The target is a bacterial MmcQ-like protein.

Target sequence: MNIDQLRSICLTLPAVNEGVKWDNDLVFSVGDKMFCVASLEPPFKCSFKVPDEEFEELSTRQGFQPAPYMARAKWVLVTQPSVLHKSDWEAYIKQSYGLVKAKLTRKLRGELGID

Starting minibinder sequence: SHSKETRKLVKKIVIEVISKEVDPSEFEDPDFYKELVEILAQYALLRKRFRKITAKDLKDPAVREEIKKVVAEDLEHMLKVFDDDDEIARLRKQ

Predicted structure:
Amino acid sequence: MNIDQLRSICLTLPAVNEGVKWDNDLVFSVGDKMFCVASLEPPFKCSFKVPDEEFEELSTRQGFQPAPYMARAKWVLVTQPSVLHKSDWEAYIKQSYGLVKAKLTRKLRGELGID
Amino acid sequence: SHSKETRKLVKKIVIEVISKEVDPSEFEDPDFYKELVEILAQYALLRKRFRKITAKDLKDPAVREEIKKVVAEDLEHMLKVFDDDDEIARLRKQ
């Protein structure tokens, strides 16, 4: 997994925008809410939101940890990207996108053309 | 790479910036407040502009104002990450 592969997954999702925050992070958002953050400086590391009920197991799994400073929001950080196959990356990113999209107002989702 | 003194001084700047938005005494969870201070201080020091900054540099008011500006911008973004948190929702209604 690398930045280009991550972009190809995230940019297939509806109404996604891409930006750089904190100088060093590539951030993918739906509306005004982030759903995926990756380090632009090696080594590649990527964080995303998970369901509340999955957080404790995922954040203690090999190659994962609680996302620094974002664990309260139930984000995990993948520090060893090789522990996940491509289909796992797609599933986790799509899940994070859906969790974050559900937090947008109905008005904003309508304006973005997403349900 | 930053000294303990440098990190402490940046945390004081972060606390000042947060206090303009929210009274720290109104945080019901002190661990959450600590985490917010740590996150903002770390993100400021990770910026290219401030990676090699020292405690001596922080004596310069212009340097402190640069840090305050980026911390304020980062605070707004961080509040969106925690916007489903009951404490943040309560504090933003004020």
């Amino acid at each position: 997994m690398n930045i280009d592969q991550l972009r190809s997954i995230c940019l297939t999702l509806p109404a996604v925008n891409e930006g750089v925050k904190w100088d060093n992070d590539l951030v993918f958002s739906v509306g005004d809410k982030m759903f995926c953050v990756a380090s632009l400086e090696p080594p590649f590391k990527c964080s995303f939101k998970v369901p509340d009920e999955e957080f404790e197991e995922l954040s203690t799994r090999q190659g994962f940890q609680p996302a620094p400073y974002m664990a309260r929001a139930k984000w995990v950080l993948v520090t060893q990207p090789s522990v996940l196959h491509k289909s796992d990356w797609e599933a986790y990113i799509k899940q994070s996108y859906g969790l974050v999209k559900a937090k947008l107002t109905r008005k904003l989702r309508g304006e973005l053309g997403i349900d | 790479s930053h000294s303990k003194e440098t990190r402490k001084l940046v945390k004081k700047i972060v606390i000042e910036v947060i206090s303009k938005e929210v009274d720290p005494s109104e945080f019901e969870d002190p661990d959450f407040y600590k985490e917010l201070v740590e996150i903002l201080a770390q993100y400021a020091l990770l910026r290219k502009r401030f990676r090699k900054i020292t405690a001596k540099d922080l004596k310069d008011p212009a340097v402190r104002e640069e840090i305050k500006k980026v911390v304020a911008e980062d605070l707004e973004h961080m509040l969106k990450v925690f916007d489903d948190d009951d404490e943040i929702a309560r504090l933003r209604k004020q």

Nothing here was measured: the structures and the effects on binding are all computational predictions.

## Mutant 1: D74M

For D74M, the model expects binding to fall relative to the starting design. The change replaces a short acidic side chain in the binder's helix 4 with a longer, nonpolar one. Neither version can be placed reliably on the target, so contacts cannot explain the loss. The starting sequence remains the working design.

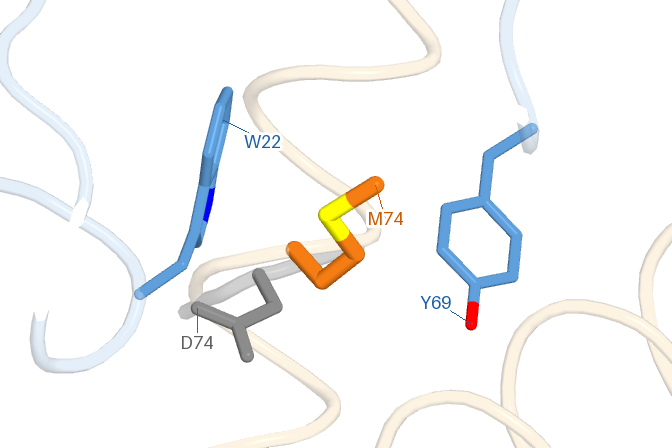
D74M near target W22 and Y69, with the old side chain in gray, the new one in orange and target residues in blue. Only one of the repeated predictions is pictured each time, with dashes for its possible hydrogen bonds; the text counts only contacts that most of the models share.

## Mutant 2: F32Q

For F32Q, predicted binding to the target is lower. Helix 2 of the binder gives up an aromatic ring for a polar amide. The ring may supply useful nonpolar surface, but the docking is too uncertain in both versions to say. Binder F32 stays.

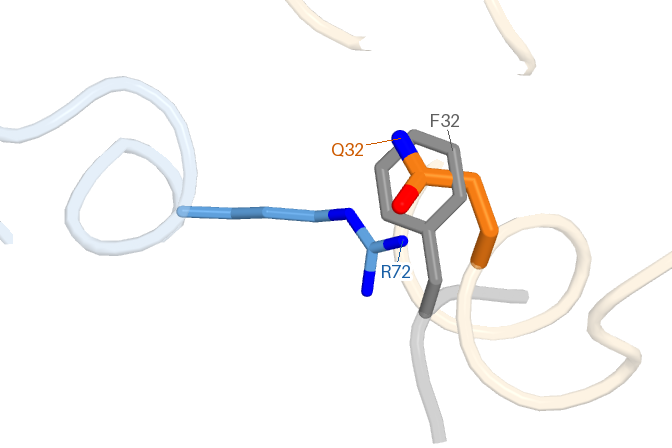
F32Q beside target R72.

## Mutant 3: K80T

When you put K80T into the binder, predicted affinity for the target holds. The working design has no dependable placement, while the mutant is modelled with its helix 4 threonine just grazing target D32 and K33. That light contact brings no clear advantage, and the change is not kept.

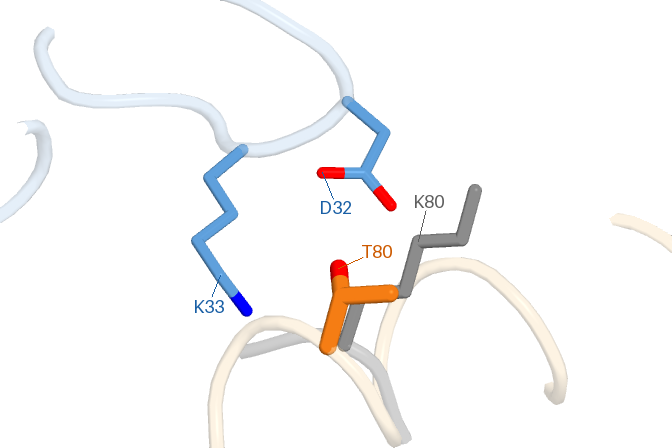
K80T with target D32 and K33.

## Mutant 4: F82I

With F82I, the binder is expected to bind less tightly. Both side chains are hydrophobic, but isoleucine lacks the flat ring and branches close to the backbone, which may suit this spot in helix 4 less well. Neither complex is defined well enough to check that, and binder F82 is retained.

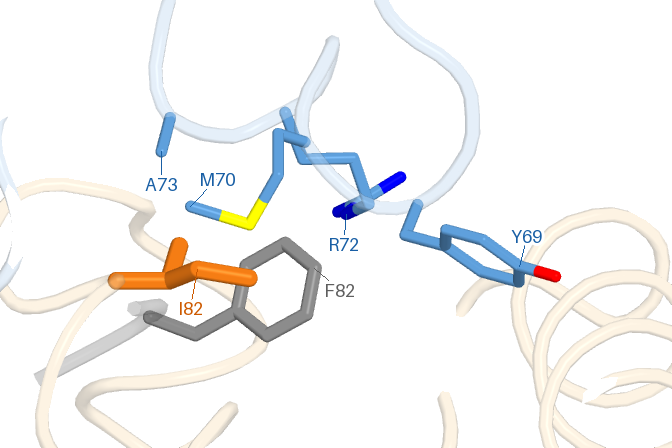
F82I among target Y69, M70, R72 and A73.

## Mutant 5: D83L

The D83L variant is predicted to bind the target better. The binder now settles into a definite orientation, with L83, in the loop after helix 4, making a backbone hydrogen bond to target K33. A leucine side chain cannot form that bond, so its benefit is probably indirect: removing a charge or adding nonpolar bulk may help the loop lie against the target. D83L enters the working design.

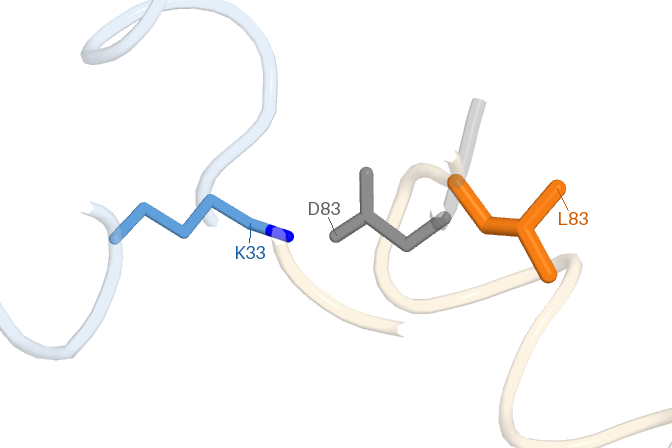
D83L next to target K33.

## Mutant 6: I53V

The computed verdict on I53V is neutral for binding. This binder loop residue makes no consistent contact with the target as either isoleucine or valine, and trimming a carbon appears to be tolerated. The working design keeps I53.

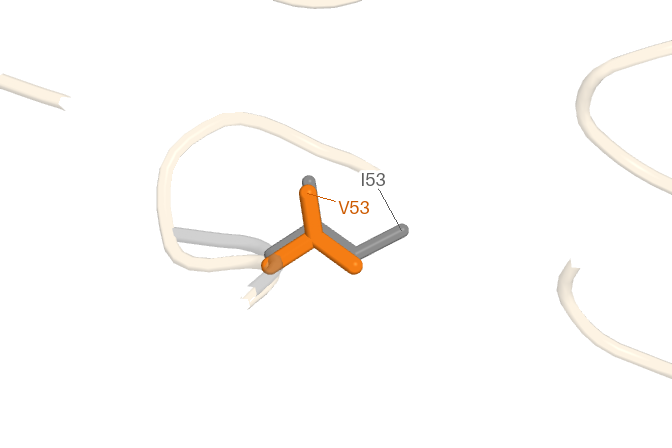
I53V, with no target residue close enough to draw.

## Mutant 7: Y43M

For Y43M, the model expects binding to rise sharply. The tyrosine in helix 2 rests against target W22, whereas methionine reaches both W22 and Y69. The surroundings adjust too: binder R47 now meets target W22 and binder M78 meets target Y69, while binder V81 loses touch with target M34.

Methionine is flexible, and its polarizable sulfur sits well against aromatic rings. It probably adapts to these target side chains in a way that a rigid ring cannot. Y43M joins D83L in the working design.

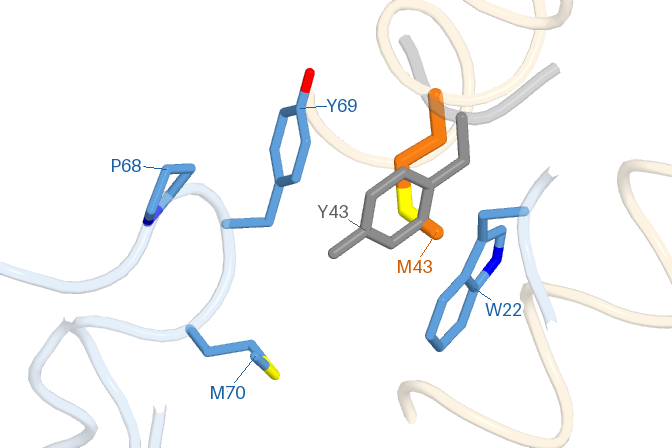
Y43M with target W22, P68, Y69 and M70.

## Mutant 8: R47M

For R47M, predicted binding is steady. The arginine, in a binder loop, lies against target W22, while methionine only brushes target D23. Binder H77 also loses its contact with target W22. Neither lost contact seems essential, but the change offers no gain and is left out.

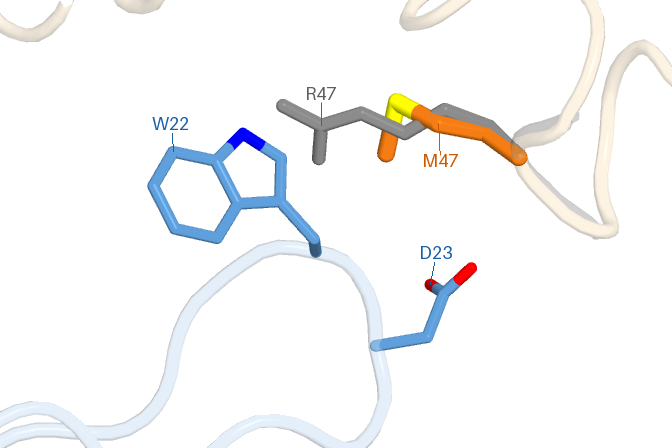
R47M near target W22 and D23.

## Mutant 9: F82L

When you put F82L into the binder, modelled affinity falls. Phenylalanine in helix 4 covers target R72 and A73, and leucine reaches only R72. Binder H77 also parts from target W22, and binder D84 from target K103. Leucine favors helices yet loses ground as isoleucine does, which points to the missing ring as the likely cause. The working design keeps F82.

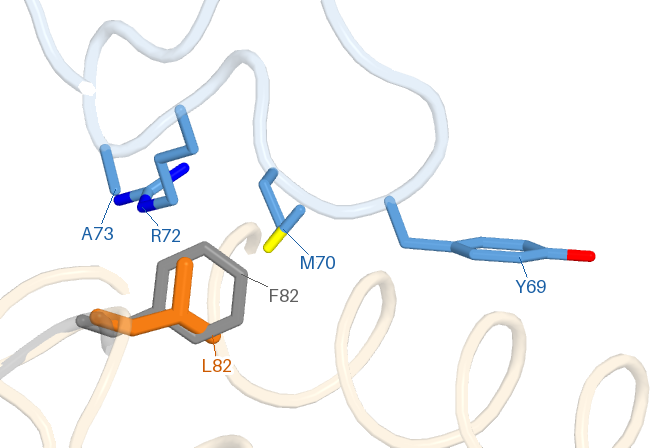
F82L among target Y69, M70, R72 and A73.

## Mutant 10: V81M

With V81M, the binder is expected to bind less tightly. Valine in helix 4 touches target M70, and the longer methionine extends to target A73 and W75 as well. Meanwhile target Y69 gains a contact with binder L46 but loses the one with binder M78. The extra bulk may push neighboring side chains out of a better fit, so touching more of the target need not help. Binder V81 stays.

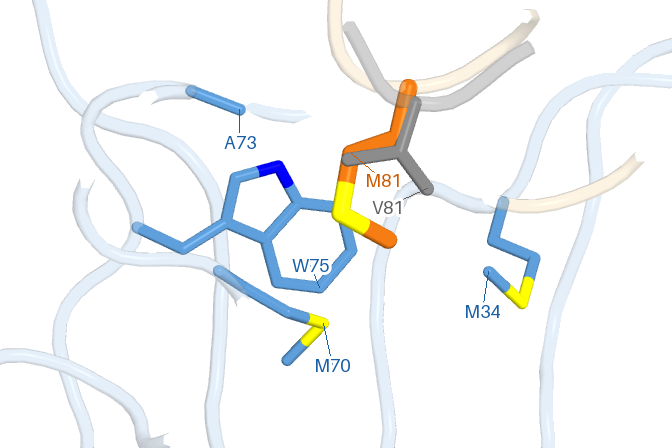
V81M with target M34, M70, A73 and W75.

## Mutant 11: M43F

The M43F variant is predicted to bind the target worse. Phenylalanine still reaches target W22 and Y69 from helix 2, but binder R47 and H77 come away from W22, and binder M78 from Y69. Both aromatic residues tried here trail methionine, so the difficulty is probably the ring's bulk and rigidity more than tyrosine's hydroxyl. Binder M43 is retained.

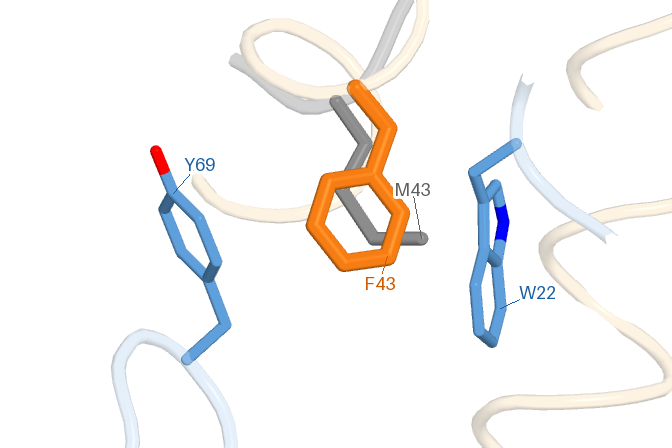
M43F beside target W22 and Y69.

## Mutant 12: E21L

E21L comes out as neutral for predicted binding. Neither glutamate nor leucine at this position in the binder's helix 1 keeps up any contact with the target, which fits the indifference to losing a charge. The change is not carried forward.

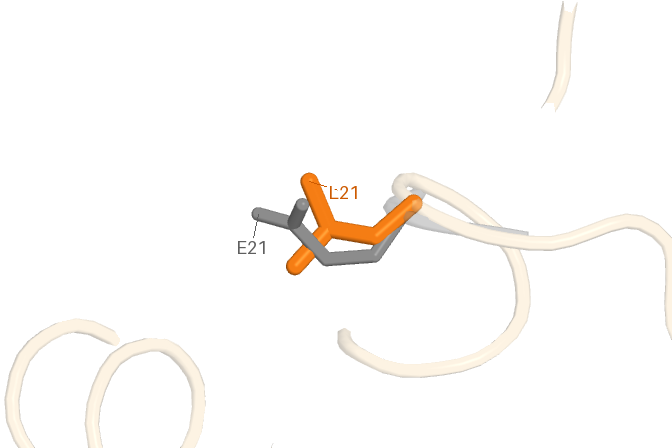
E21L, with no target residue near enough to show.

## Mutant 13: F82Y

For F82Y, the model expects binding to hold. Tyrosine in helix 4 stays against target R72, gives up the contact with target A73 and forms a hydrogen bond to the backbone of target Y69. Binder R47 also leaves target W22. Set beside isoleucine and leucine, this suggests that an aromatic ring is what counts, with the hydroxyl accommodated at no net benefit. The working design keeps phenylalanine.

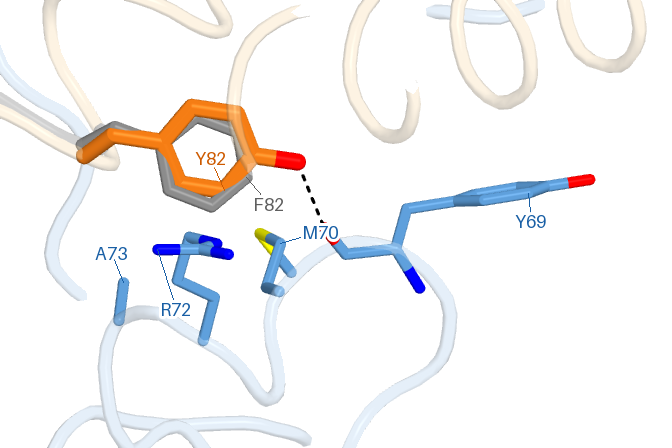
F82Y among target Y69, M70, R72 and A73.

## Mutant 14: E35L

For E35L, computed binding to the target is lower. The glutamate in helix 2 forms a salt bridge with target R72. Leucine can lean on that arginine but cannot balance its charge, which is the likely cost. Elsewhere, binder V81 picks up target M34 while binder M78 loses target Y69, and that shift may contribute. Binder E35 stays.

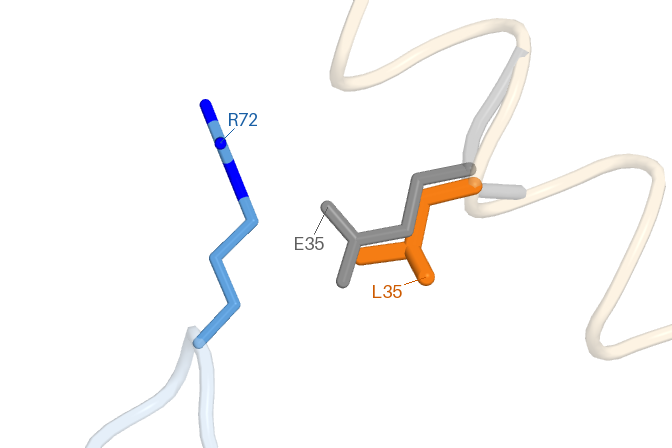
E35L next to target R72.

## Mutant 15: F32D

When you put F32D into the binder, predicted affinity falls steeply. The phenylalanine in helix 2 lies against target R72, and aspartate replaces that contact with a salt bridge. An exposed ion pair competes with water and may be poor compensation for a broad nonpolar surface. Glutamine is also unfavorable here, so loss of the ring is the plausible common cause. Binder F32 is retained.

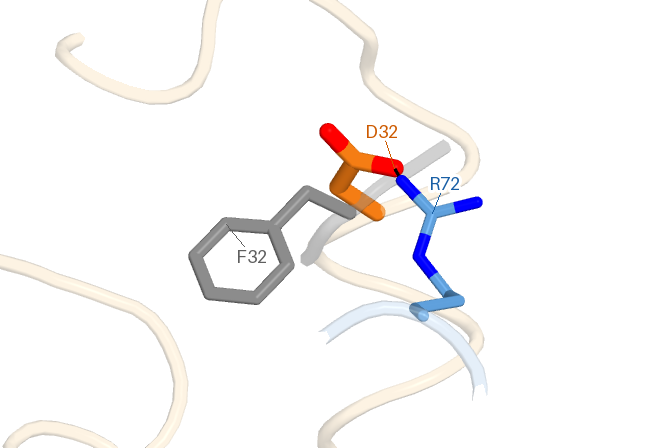
F32D beside target R72.

## Mutant 16: K20S

With K20S, the binder is expected to bind about as tightly. This helix 1 position has no lasting contact with the target before or after, and it seems as tolerant as its neighbor, binder E21. The working design is unchanged.

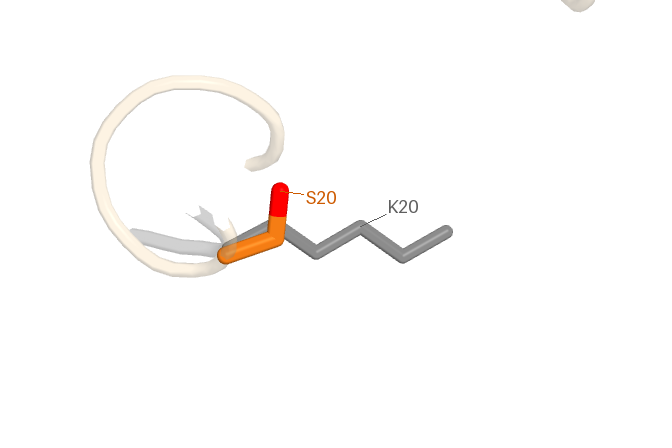
K20S, with no target residue close enough to appear.

## Mutant 17: H77T

The H77T variant is predicted to bind the target better. Histidine in helix 4 sits against target K21 and W22. Threonine keeps both contacts, adds a hydrogen bond to K21 and also touches target M34, although binder R47 loses target W22. With a hydroxyl and a methyl group on a compact frame, threonine probably suits this partly polar, partly greasy patch better than the larger ring. H77T enters the working design.

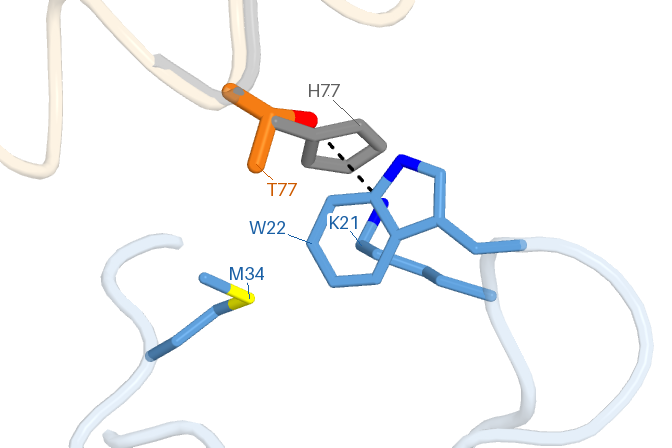
H77T with target K21, W22 and M34.

## The final design

The best design overall is Y43M/H77T/D83L. It is predicted to bind far better than the starting design, and its interface is modelled with confidence.

Final sequence: SHSKETRKLVKKIVIEVISKEVDPSEFEDPDFYKELVEILAQMALLRKRFRKITAKDLKDPAVREEIKKVVAEDLETMLKVFLDDDEIARLRKQ

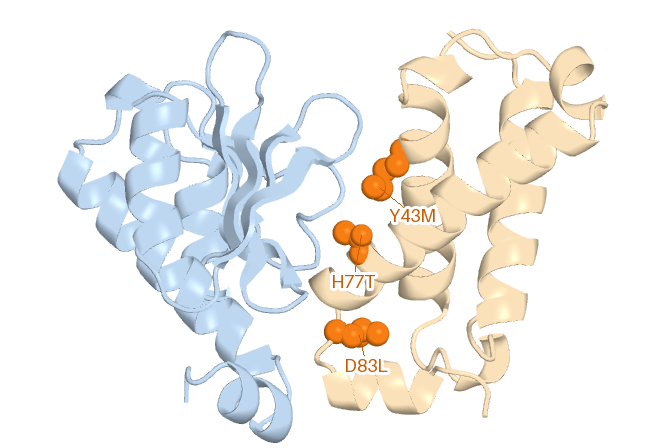
The whole final complex, with the target in pale blue, the binder in pale orange and the side chains changed by Y43M/H77T/D83L as orange spheres.

## What this target wants from a binder

Around target W22, Y69 and M70, the predictions favor nonpolar side chains that fit without crowding. Methionine at binder position 43 gives the largest gain, spanning W22 and Y69. Binder I39, Q42 and M78 also lie against target Y69, and binder M78 and V81 against target M70. Position 81 does better as valine than as methionine. At position 77, a compact threonine can hydrogen-bond to target K21 while touching W22 and M34. Binder D74 hydrogen-bonds to target W22 in the final model, a possible reason why methionine is unfavorable there.

At target R72, the predictions favor aromatic surface together with negative charge, each in its own place. Binder F32 and either phenylalanine or tyrosine at 82 provide the rings, while binder E35 and the untested D29 provide salt bridges.

Near target K33, leucine is favored over aspartate at binder position 83, where the contact is a backbone hydrogen bond. Binder K80 pairs with target D32 and makes a backbone hydrogen bond to K33, although threonine does about as well in the starting design. Further contacts are modelled but not probed by any change: binder K48 with target D23, binder D84 with target K103, and binder D85 with target K33 and the stretch from K103 to T105, despite the like charge of target D32 nearby.

The predictions argue against aromatic rings at binder position 43, extra length at 81, aliphatic replacements at 82, polar replacements at 32 and nonpolar replacements for the acids at 35 and 74. The changes tried away from the interface, at 20, 21 and 53, make little predicted difference.